Editing a minibinder against a HEPN domain protein

The target is a HEPN domain-containing protein from Candidatus Thorarchaeota.

Target sequence: MPAPKELERVGGLFNLASDRSRPFLDRCSETKYLAVRDYSRATRLTVELAKQTLKEANSGLTSHDDCKRYLATLRSAVASGQFDTSIIHTLEKLRSKYLEKVLRPAVRAYLQNDDLKPTEIETLYNDALRIEGLLEVVQFLKKIEPVL

Starting binder sequence: DLEKALDIAIDFFKEQIKANAELYKALVEIIKENGDDEELLQFLKRSYENRKDELKEIIEVLKQKKKQYKKKKK

Predicted structure:
């Protein structure tokens, strides 16, 4: 997480949240903080965060037929750049499916395999949190927009 | 109204702390369902606590911004 002084500057927040080399959840938090000061830039960053989330969700869930409509909905929102309230339900479903179909089996495999390390599970945990992070950004933007 | 926006942001990050705790509990349940690995639980607990502390820092920054804004609004 960046130093408090950097959180005070709109330009600095935008640069931090735009930096793809930084942890995804930090970028999500910075995007939410930025939305208070510069809602327009925060919405543009949200599209970029959604593109990353879609890529990960496709790679983990595209083989599951019951995820197809949710993946298509997210893909459409990314392409249009418009995130209405229906995307919140879609992201909640994708999160649940990711936990069920990706994370739970990976933890089971870790516990059955002496060669895996806890850091590999942390990596999977962080990957699962990308969907959660995007969900929280969209929820925040919808909650704060009416008071701006 | 920036003051309302800051109030909403502060409350949302407080809710995020709670949501982070619920996600951590779900992961702990998954680990315990498939075996009790204390090393993994301790590692993930440290990750969880680090995230919680970072969210608390953000809340404090927002509270200071709110105080500054209220002084200037006079």
């Amino acid at each position: 997480m960046p130093a408090p002084k950097e959180l005070e500057r709109v330009g600095g927040l935008f640069n931090l949240a735009s930096d793809r080399s930084r942890p995804f959840l930090d970028r999500c938090s910075e995007t939410k903080y930025l939305a208070v000061r510069d809602y327009s830039r925060a919405t543009r960053l949200t599209v970029e965060l959604a593109k990353q989330t879609l890529k990960e969700a496709n790679s983990g869930l595209t083989s599951h037929d019951d995820c197809k409509r949710y993946l298509a909905t997210l893909r459409s929102a990314v392409a249009s750049g418009q995130f209405d309230t229906s995307i919140i339900h879609t992201l909640e479903k994708l999160r649940s499916k990711y936990l069920e179909k990706v994370l739970r089996p990976a933890v089971r495999a870790y516990l059955q395999n002496d060669d895996l390390k806890p850091t590999e599970i942390e990596t999977l945990y962080n990957d699962a949190l990308r969907i959660e992070g995007l969900l929280e950004v969209v929820q925040f933007l919808k909650k704060i927009e009416p008071v701006l | 109204d920036l003051e309302k926006a800051l109030d909403i942001a502060i409350d949302f990050f407080k809710e995020q702390i709670k949501a982070n705790a619920e996600l951590y509990k779900a992961l702990v349940e998954i680990i315990k369902e498939n075996g009790d690995d204390e090393e993994l639980l301790q590692f993930l607990k440290r990750s969880y606590e680090n995230r919680k502390d970072e969210l608390k820092e953000i809340i404090e920054v927002l509270k200071q911004k709110k105080k500054q804004y209220k002084k200037k609004k006079k």

All structures and binding outcomes here are computed predictions, and none has been measured in an assay.

Step 1. Q: Binder Lys4 touches target Val147, Leu27 touches target Tyr125, and Leu40 touches target Tyr110 and Ile121. What would you expect Lys4 to Pro, Leu27 to Val and Leu40 to Val to do to binding? A: Probably nothing, and the starting design remains the parent sequence. All three positions keep their partners, while Val27 adds target Leu103 and Val40 adds target Pro118. Smaller hydrophobic side chains appear adequate at these two sites.

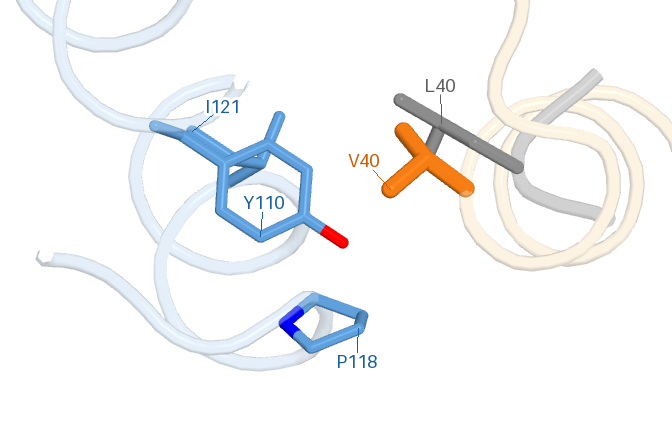
Leu40 to Val, with the old side chain gray, the new one orange, and target Tyr110, Pro118 and Ile121 blue. Here and below, any dashes link polar atoms that lie close in one sampled model; a bond that most other predictions lack is treated as absent in the text.

Step 2. Q: Binder Phe12 lies against target Lys32, Glu136, Gln139 and Phe140, while Asn34 and Asp37 hydrogen-bond to target Arg108 and Tyr110, respectively. Were the binder to carry Phe12 to Leu, Asn34 to Met and Asp37 to Val, how would it fare? A: Likely worse than the parent sequence, which stays. No reliable binding arrangement emerges. Losing an aromatic ring and two polar side chains may explain this, though their effects cannot be separated.

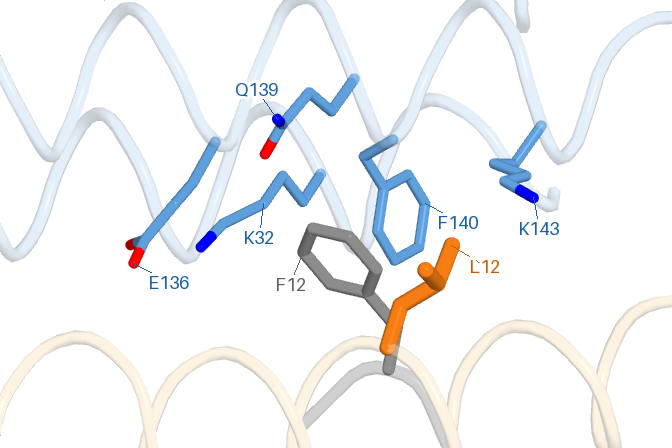
Phe12 to Leu beside target Lys32, Glu136, Gln139 and Phe140.

Step 3. Q: Binder Leu2 grazes target Val36, Arg51 touches target Leu25 and hydrogen-bonds to Ser29, and Lys65 touches target Glu8. How do Leu2 to Ile, Arg51 to Leu and Lys65 to Phe change binding? A: They erode predicted binding and are dropped. The binder's placement becomes uncertain. Removing positive charges near target Lys32 and Arg37 might seem useful, but the lost contacts may matter more.

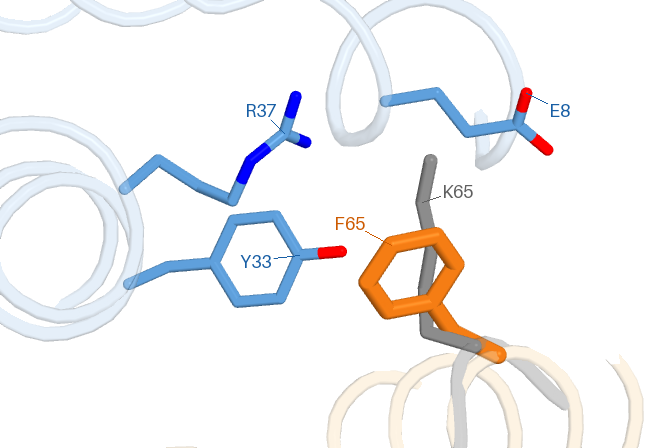
Lys65 to Phe, overlaid on the parent's pose, with target Glu8, Tyr33 and Arg37.

Step 4. Q: Ala5, in the binder's first helix, rests on target Ile144. Is Ala5 to Glu harmful or helpful to the complex? A: Very harmful, by prediction, so it is discarded. The binder has no dependable position on the target. Glutamate probably forces a larger, charged group into a hydrophobic patch that suits alanine's methyl group.

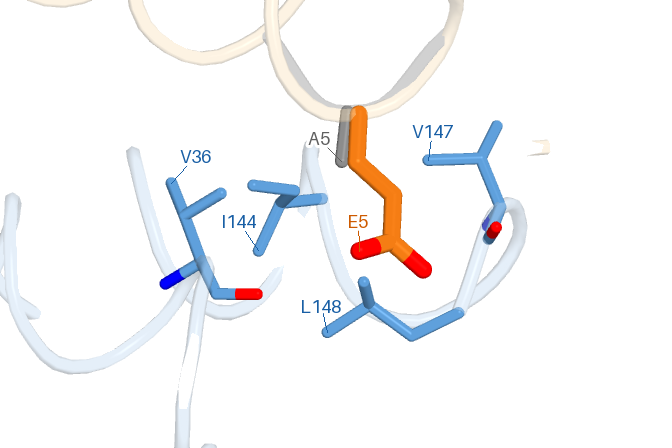
Ala5 to Glu, overlaid on the parent's pose, with target Val36, Ile144, Val147 and Leu148.

Step 5. Q: Gly35, in the loop between the binder's helices, brushes target Leu111. Gly35 to Met would impair recognition of the target. True? A: True, predicted recognition is impaired, and glycine stays. The complex is too uncertain for contacts to explain the result. The turn may depend on glycine's backbone freedom.

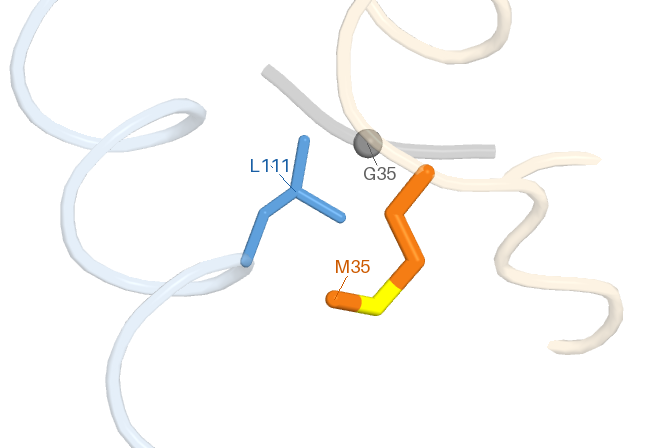
Gly35 to Met next to target Leu111.

Step 6. Q: Binder Phe12 covers the patch around target Phe140, Glu39 touches target Pro118, and Leu44 has no lasting partner. What should Phe12 to Leu, Glu39 to Arg and Leu44 to Glu do to binding strength? A: Probably weaken it, so none is kept. No trustworthy complex is predicted. A second setback involving Leu12 suggests that the ring matters, although either charge change could also be responsible.

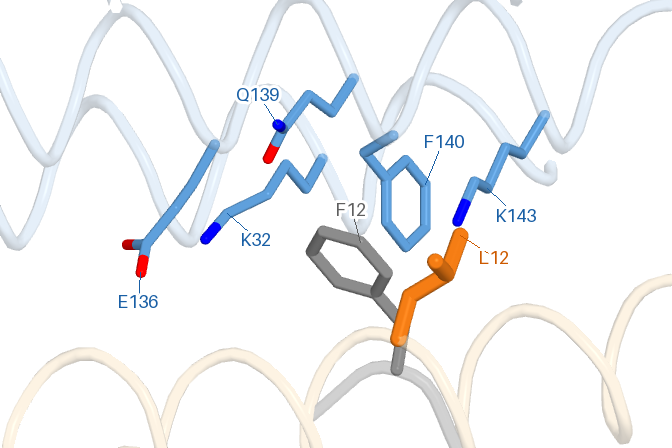
Phe12 to Leu among target Glu136, Gln139, Phe140 and Lys143.

Step 7. Q: Binder Asp37 hydrogen-bonds to target Tyr110, Leu40 sits on target Tyr110 and Ile121, and Ile58 touches target Met1. With Asp37 to Glu, Leu40 to Tyr and Ile58 to Val, how would the binder fare? A: Likely worse than the parent sequence, which is retained. Its docking is unresolved. Two enlarged side chains might crowd target Tyr110, but no edit is tested alone.

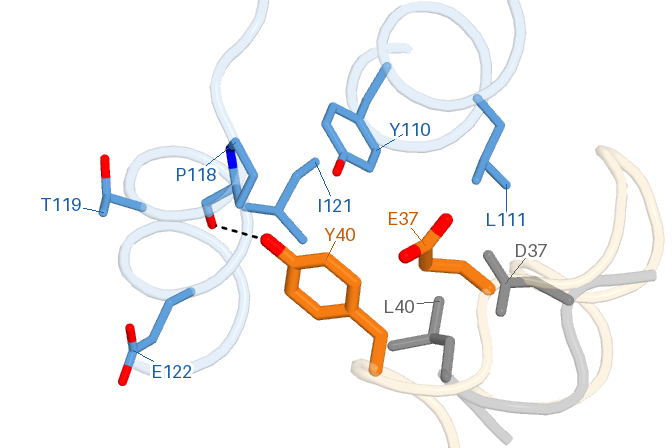
Leu40 to Tyr and Asp37 to Glu near target Tyr110, Leu111, Pro118 and Ile121.

Step 8. Q: Binder Ala5 meets target Ile144, Phe12 meets the target's Phe140 patch, and Val61 meets target Pro4, Leu7 and Tyr33. Briefly, how do Ala5 to Glu, Phe12 to Met and Val61 to Leu change binding? A: They sharply erode modelled binding and are rejected. No clear binding mode remains. Glu5 causes a large decline by itself in step 4, so little can be inferred about the other two edits.

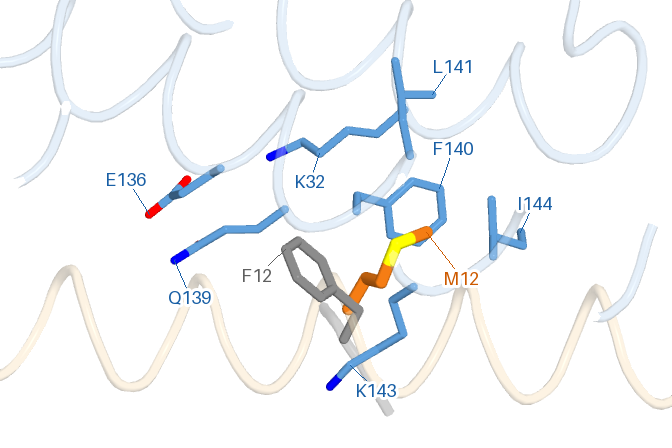
Phe12 to Met, overlaid on the parent's pose, with target Gln139, Phe140 and Lys143.

Step 9. Q: Leu23, in the binder's first helix, touches target Leu129. Is Leu23 to Phe harmful or helpful? A: Helpful, by prediction, and this variant becomes the parent sequence. Phe23 keeps target Leu129 and also reaches Leu99, suggesting that the larger ring fills spare hydrophobic space. Elsewhere, binder Glu54 and Glu57 gain contact with target Asp26 and Met1, respectively, and binder Arg51 no longer sits close to the like charge of target Lys32.

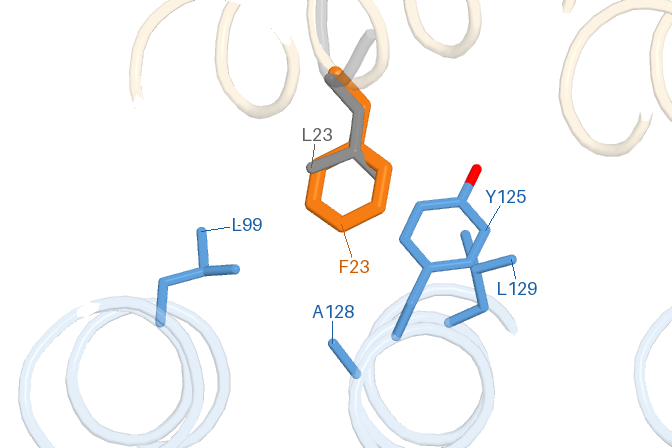
Leu23 to Phe with target Leu99, Tyr125, Ala128 and Leu129.

Step 10. Q: Binder Gln16 touches target Glu136, Ile31 skims target Val107 and Leu111, and Ser47 hydrogen-bonds to target Tyr125. Gln16 to Phe, Ile31 to Arg and Ser47 to Gly would impair recognition. True? A: True, predicted recognition suffers greatly, and the parent sequence stands. The binder cannot be placed reliably. Each edit is suspect: Phe16 puts a nonpolar ring by an acid, Arg31 brings charge to a hydrophobic patch, and Gly47 removes a hydroxyl and may loosen the second helix.

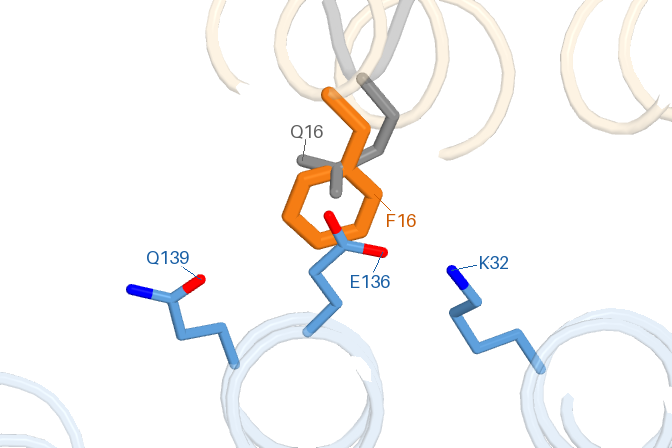
Gln16 to Phe with target Lys32, Glu136 and Gln139.

Step 11. Q: Binder Ala5 touches target Ile144, and Gly35 grazes target Leu111. Binder Glu54 touches target Met1 and the like-charged Asp26, and hydrogen-bonds to Ser29. What would Ala5 to Ile, Gly35 to Asn and Glu54 to Thr do to binding? A: Probably weaken it, so they are set aside. Ile5 trades target Ile144 for Val36 and Val147, Asn35 still grazes Leu111, and Thr54 bonds to Asp26 instead of Ser29. Binder Asp1 loses its backbone hydrogen bond to target Val147, while Leu6 and Asn34 lose packing against target Val36 and Arg108, respectively. Bulk at position 5 may displace the first helix, and the lost Ser29 bond may contribute.

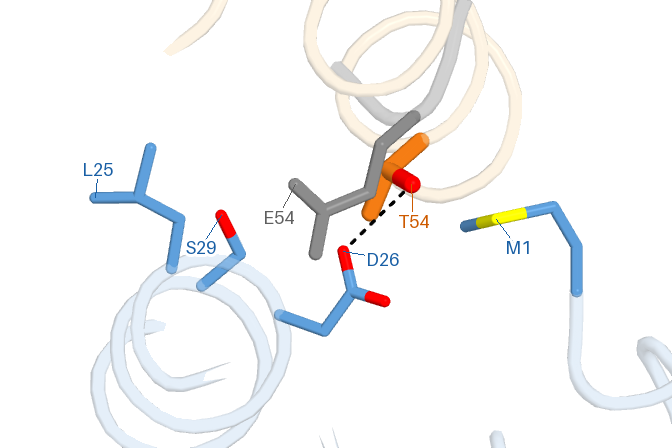
Glu54 to Thr with target Met1, Leu25, Asp26 and Ser29.

Step 12. Q: Binder Leu2 lightly contacts target Val36, Ile31 skims target Val107 and Leu111, and Glu54 bonds to target Ser29. How would a binder carrying Leu2 to Phe, Ile31 to Gln and Glu54 to Ile fare? A: Likely far worse than the parent sequence, which carries on. No convincing arrangement appears. Isoleucine cannot supply Glu54's side-chain hydrogen bond, and position 31 again turns polar, so either change may contribute.

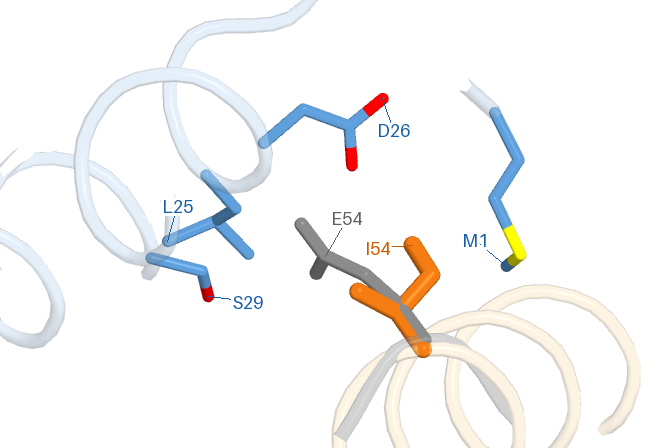
Glu54 to Ile, overlaid on the parent's pose, with target Met1, Leu25, Asp26 and Ser29.

Step 13. Q: Leu62, in the binder's second helix, leans on target Tyr33. How does Leu62 to Lys change binding? A: It severely erodes predicted binding, so leucine stays. The new contacts cannot be read with confidence. A charged, flexible lysine is probably a poor substitute for leucine's hydrophobic surface against the tyrosine ring.

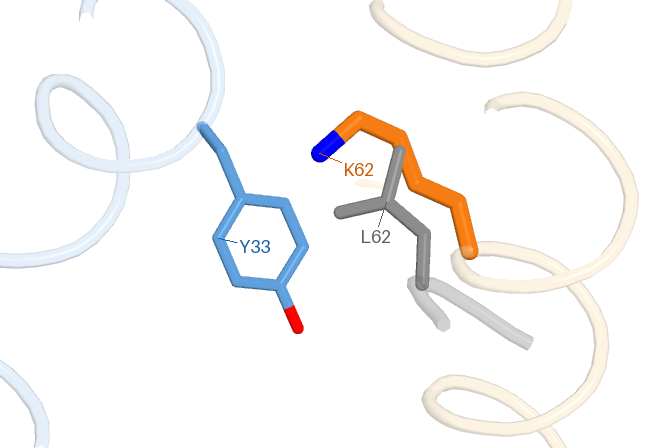
Leu62 to Lys beside target Tyr33.

Step 14. Q: Binder Ile8 touches target Lys143, Ile144 and Val147, Asp53 has no regular partner, and Ile58 now touches target Ser29. Are Ile8 to Val, Asp53 to Asn and Ile58 to Lys harmful or helpful? A: Helpful in the prediction, and all three enter the parent sequence. Val8 keeps the same partners, Asn53 remains unengaged, and Lys58 adds packing and a backbone hydrogen bond with target Tyr33. That may outweigh the loss of contacts from binder Asp1, Leu6 and Arg51, although the gain cannot be assigned to one edit.

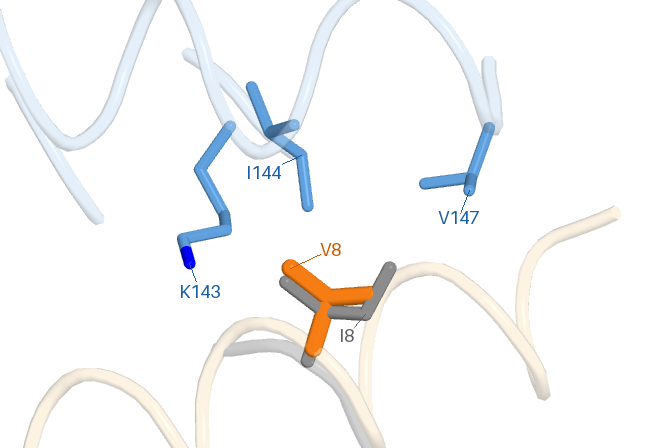
Ile8 to Val with target Lys143, Ile144 and Val147.

Step 15. Q: Binder Leu27 touches target Tyr125, Glu33 forms a salt bridge with target Arg104, and Leu40 touches target Tyr110 and Ile121. Leu27 to Ile, Glu33 to Ala and Leu40 to Tyr would impair recognition. True? A: True, the predicted impairment is large, and the edits are dropped. Ile27 adds target Leu103, but the salt bridge disappears, Tyr40 loses target Tyr110, and binder Glu39 leaves target Pro118. The missing charge pair is a plausible cause, as is excess bulk at position 40, which would fit steps 1 and 7.

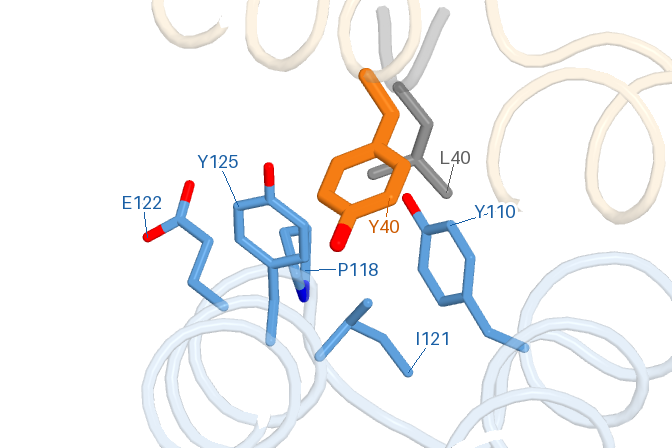
Leu40 to Tyr with target Tyr110, Pro118, Ile121, Glu122 and Tyr125.

Step 16. Q: Binder Asp1 brushes target Val147 and Leu148, Ala9 touches target Phe140, and Gln16 hydrogen-bonds to target Lys32 and Glu136. What would you expect Asp1 to Asn, Ala9 to Ser and Gln16 to Arg to do to binding? A: Probably strengthen it, and all three are kept. Asn1 and Ser9 retain the old contacts, while Arg16 forms salt bridges with target Glu132 and Glu136. Binder Tyr24 gains target Leu129 and Ile30 gains target Leu103, whereas Ala5 leaves target Ile144 and Phe23 leaves target Leu99 and Leu129. Charge pairing is the likeliest explanation, though Arg16 is never tested alone.

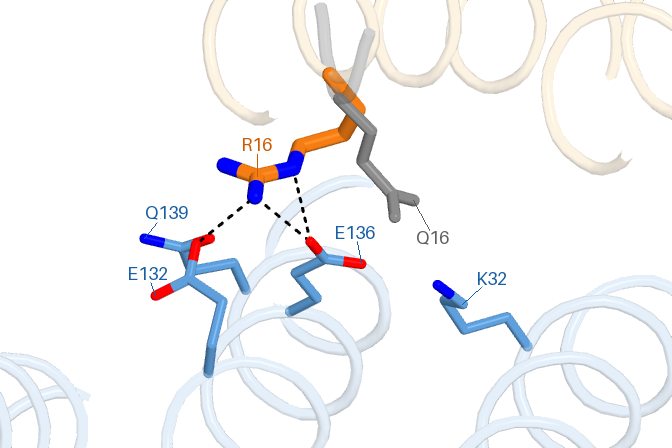
Gln16 to Arg with target Lys32, Glu132, Glu136 and Gln139.

The best design comes from step 16 and is predicted to bind far better than the start. It carries Asp1 to Asn, Ile8 to Val, Ala9 to Ser, Gln16 to Arg, Leu23 to Phe, Asp53 to Asn and Ile58 to Lys.

Final binder sequence: NLEKALDVSIDFFKERIKANAEFYKALVEIIKENGDDEELLQFLKRSYENRKNELKEKIEVLKQKKKQYKKKKK

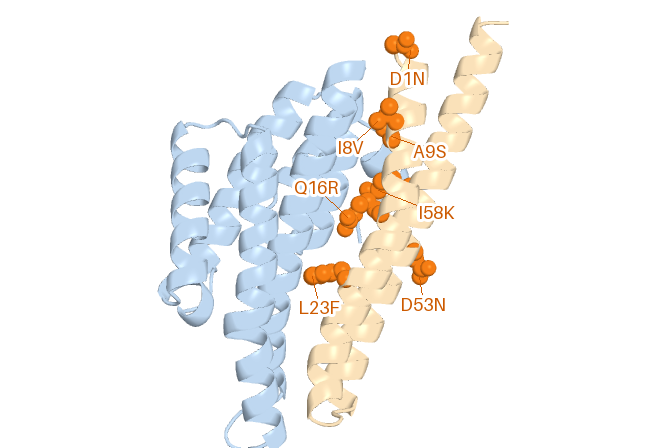
The whole final complex, with the target pale blue, the binder pale orange, and side chains that differ from the start as orange spheres.

Against this target, the predictions favor hydrophobic contacts along both binder helices. In the first, Val8, Phe12 and Phe13 cover the region around target Phe140 and Ile144, and Leu27, Ile30 and Ile31 cover that around target Leu103 and Tyr125. Phenylalanine is preferred to leucine at position 23, where it ends up against target Arg95, Ala128 and Glu132. In the second helix, leucine or valine at position 40 suits target Tyr110 and Ile121, while Val61 and Leu62 meet target Tyr33.

The favored designs also match the target's polar groups: Arg16 pairs with target Glu132 and Glu136, Glu33 with target Arg104, Asn34 with target Arg108, Asp37 with target Tyr110, and Glu54 and Lys58 with target Ser29.

Single edits argue most clearly against glutamate at binder position 5, lysine at 62 and methionine in place of Gly35. More tentatively, combined edits argue against tyrosine at 40, polar residues at 31, and giving up Phe12, Glu33 or Glu54.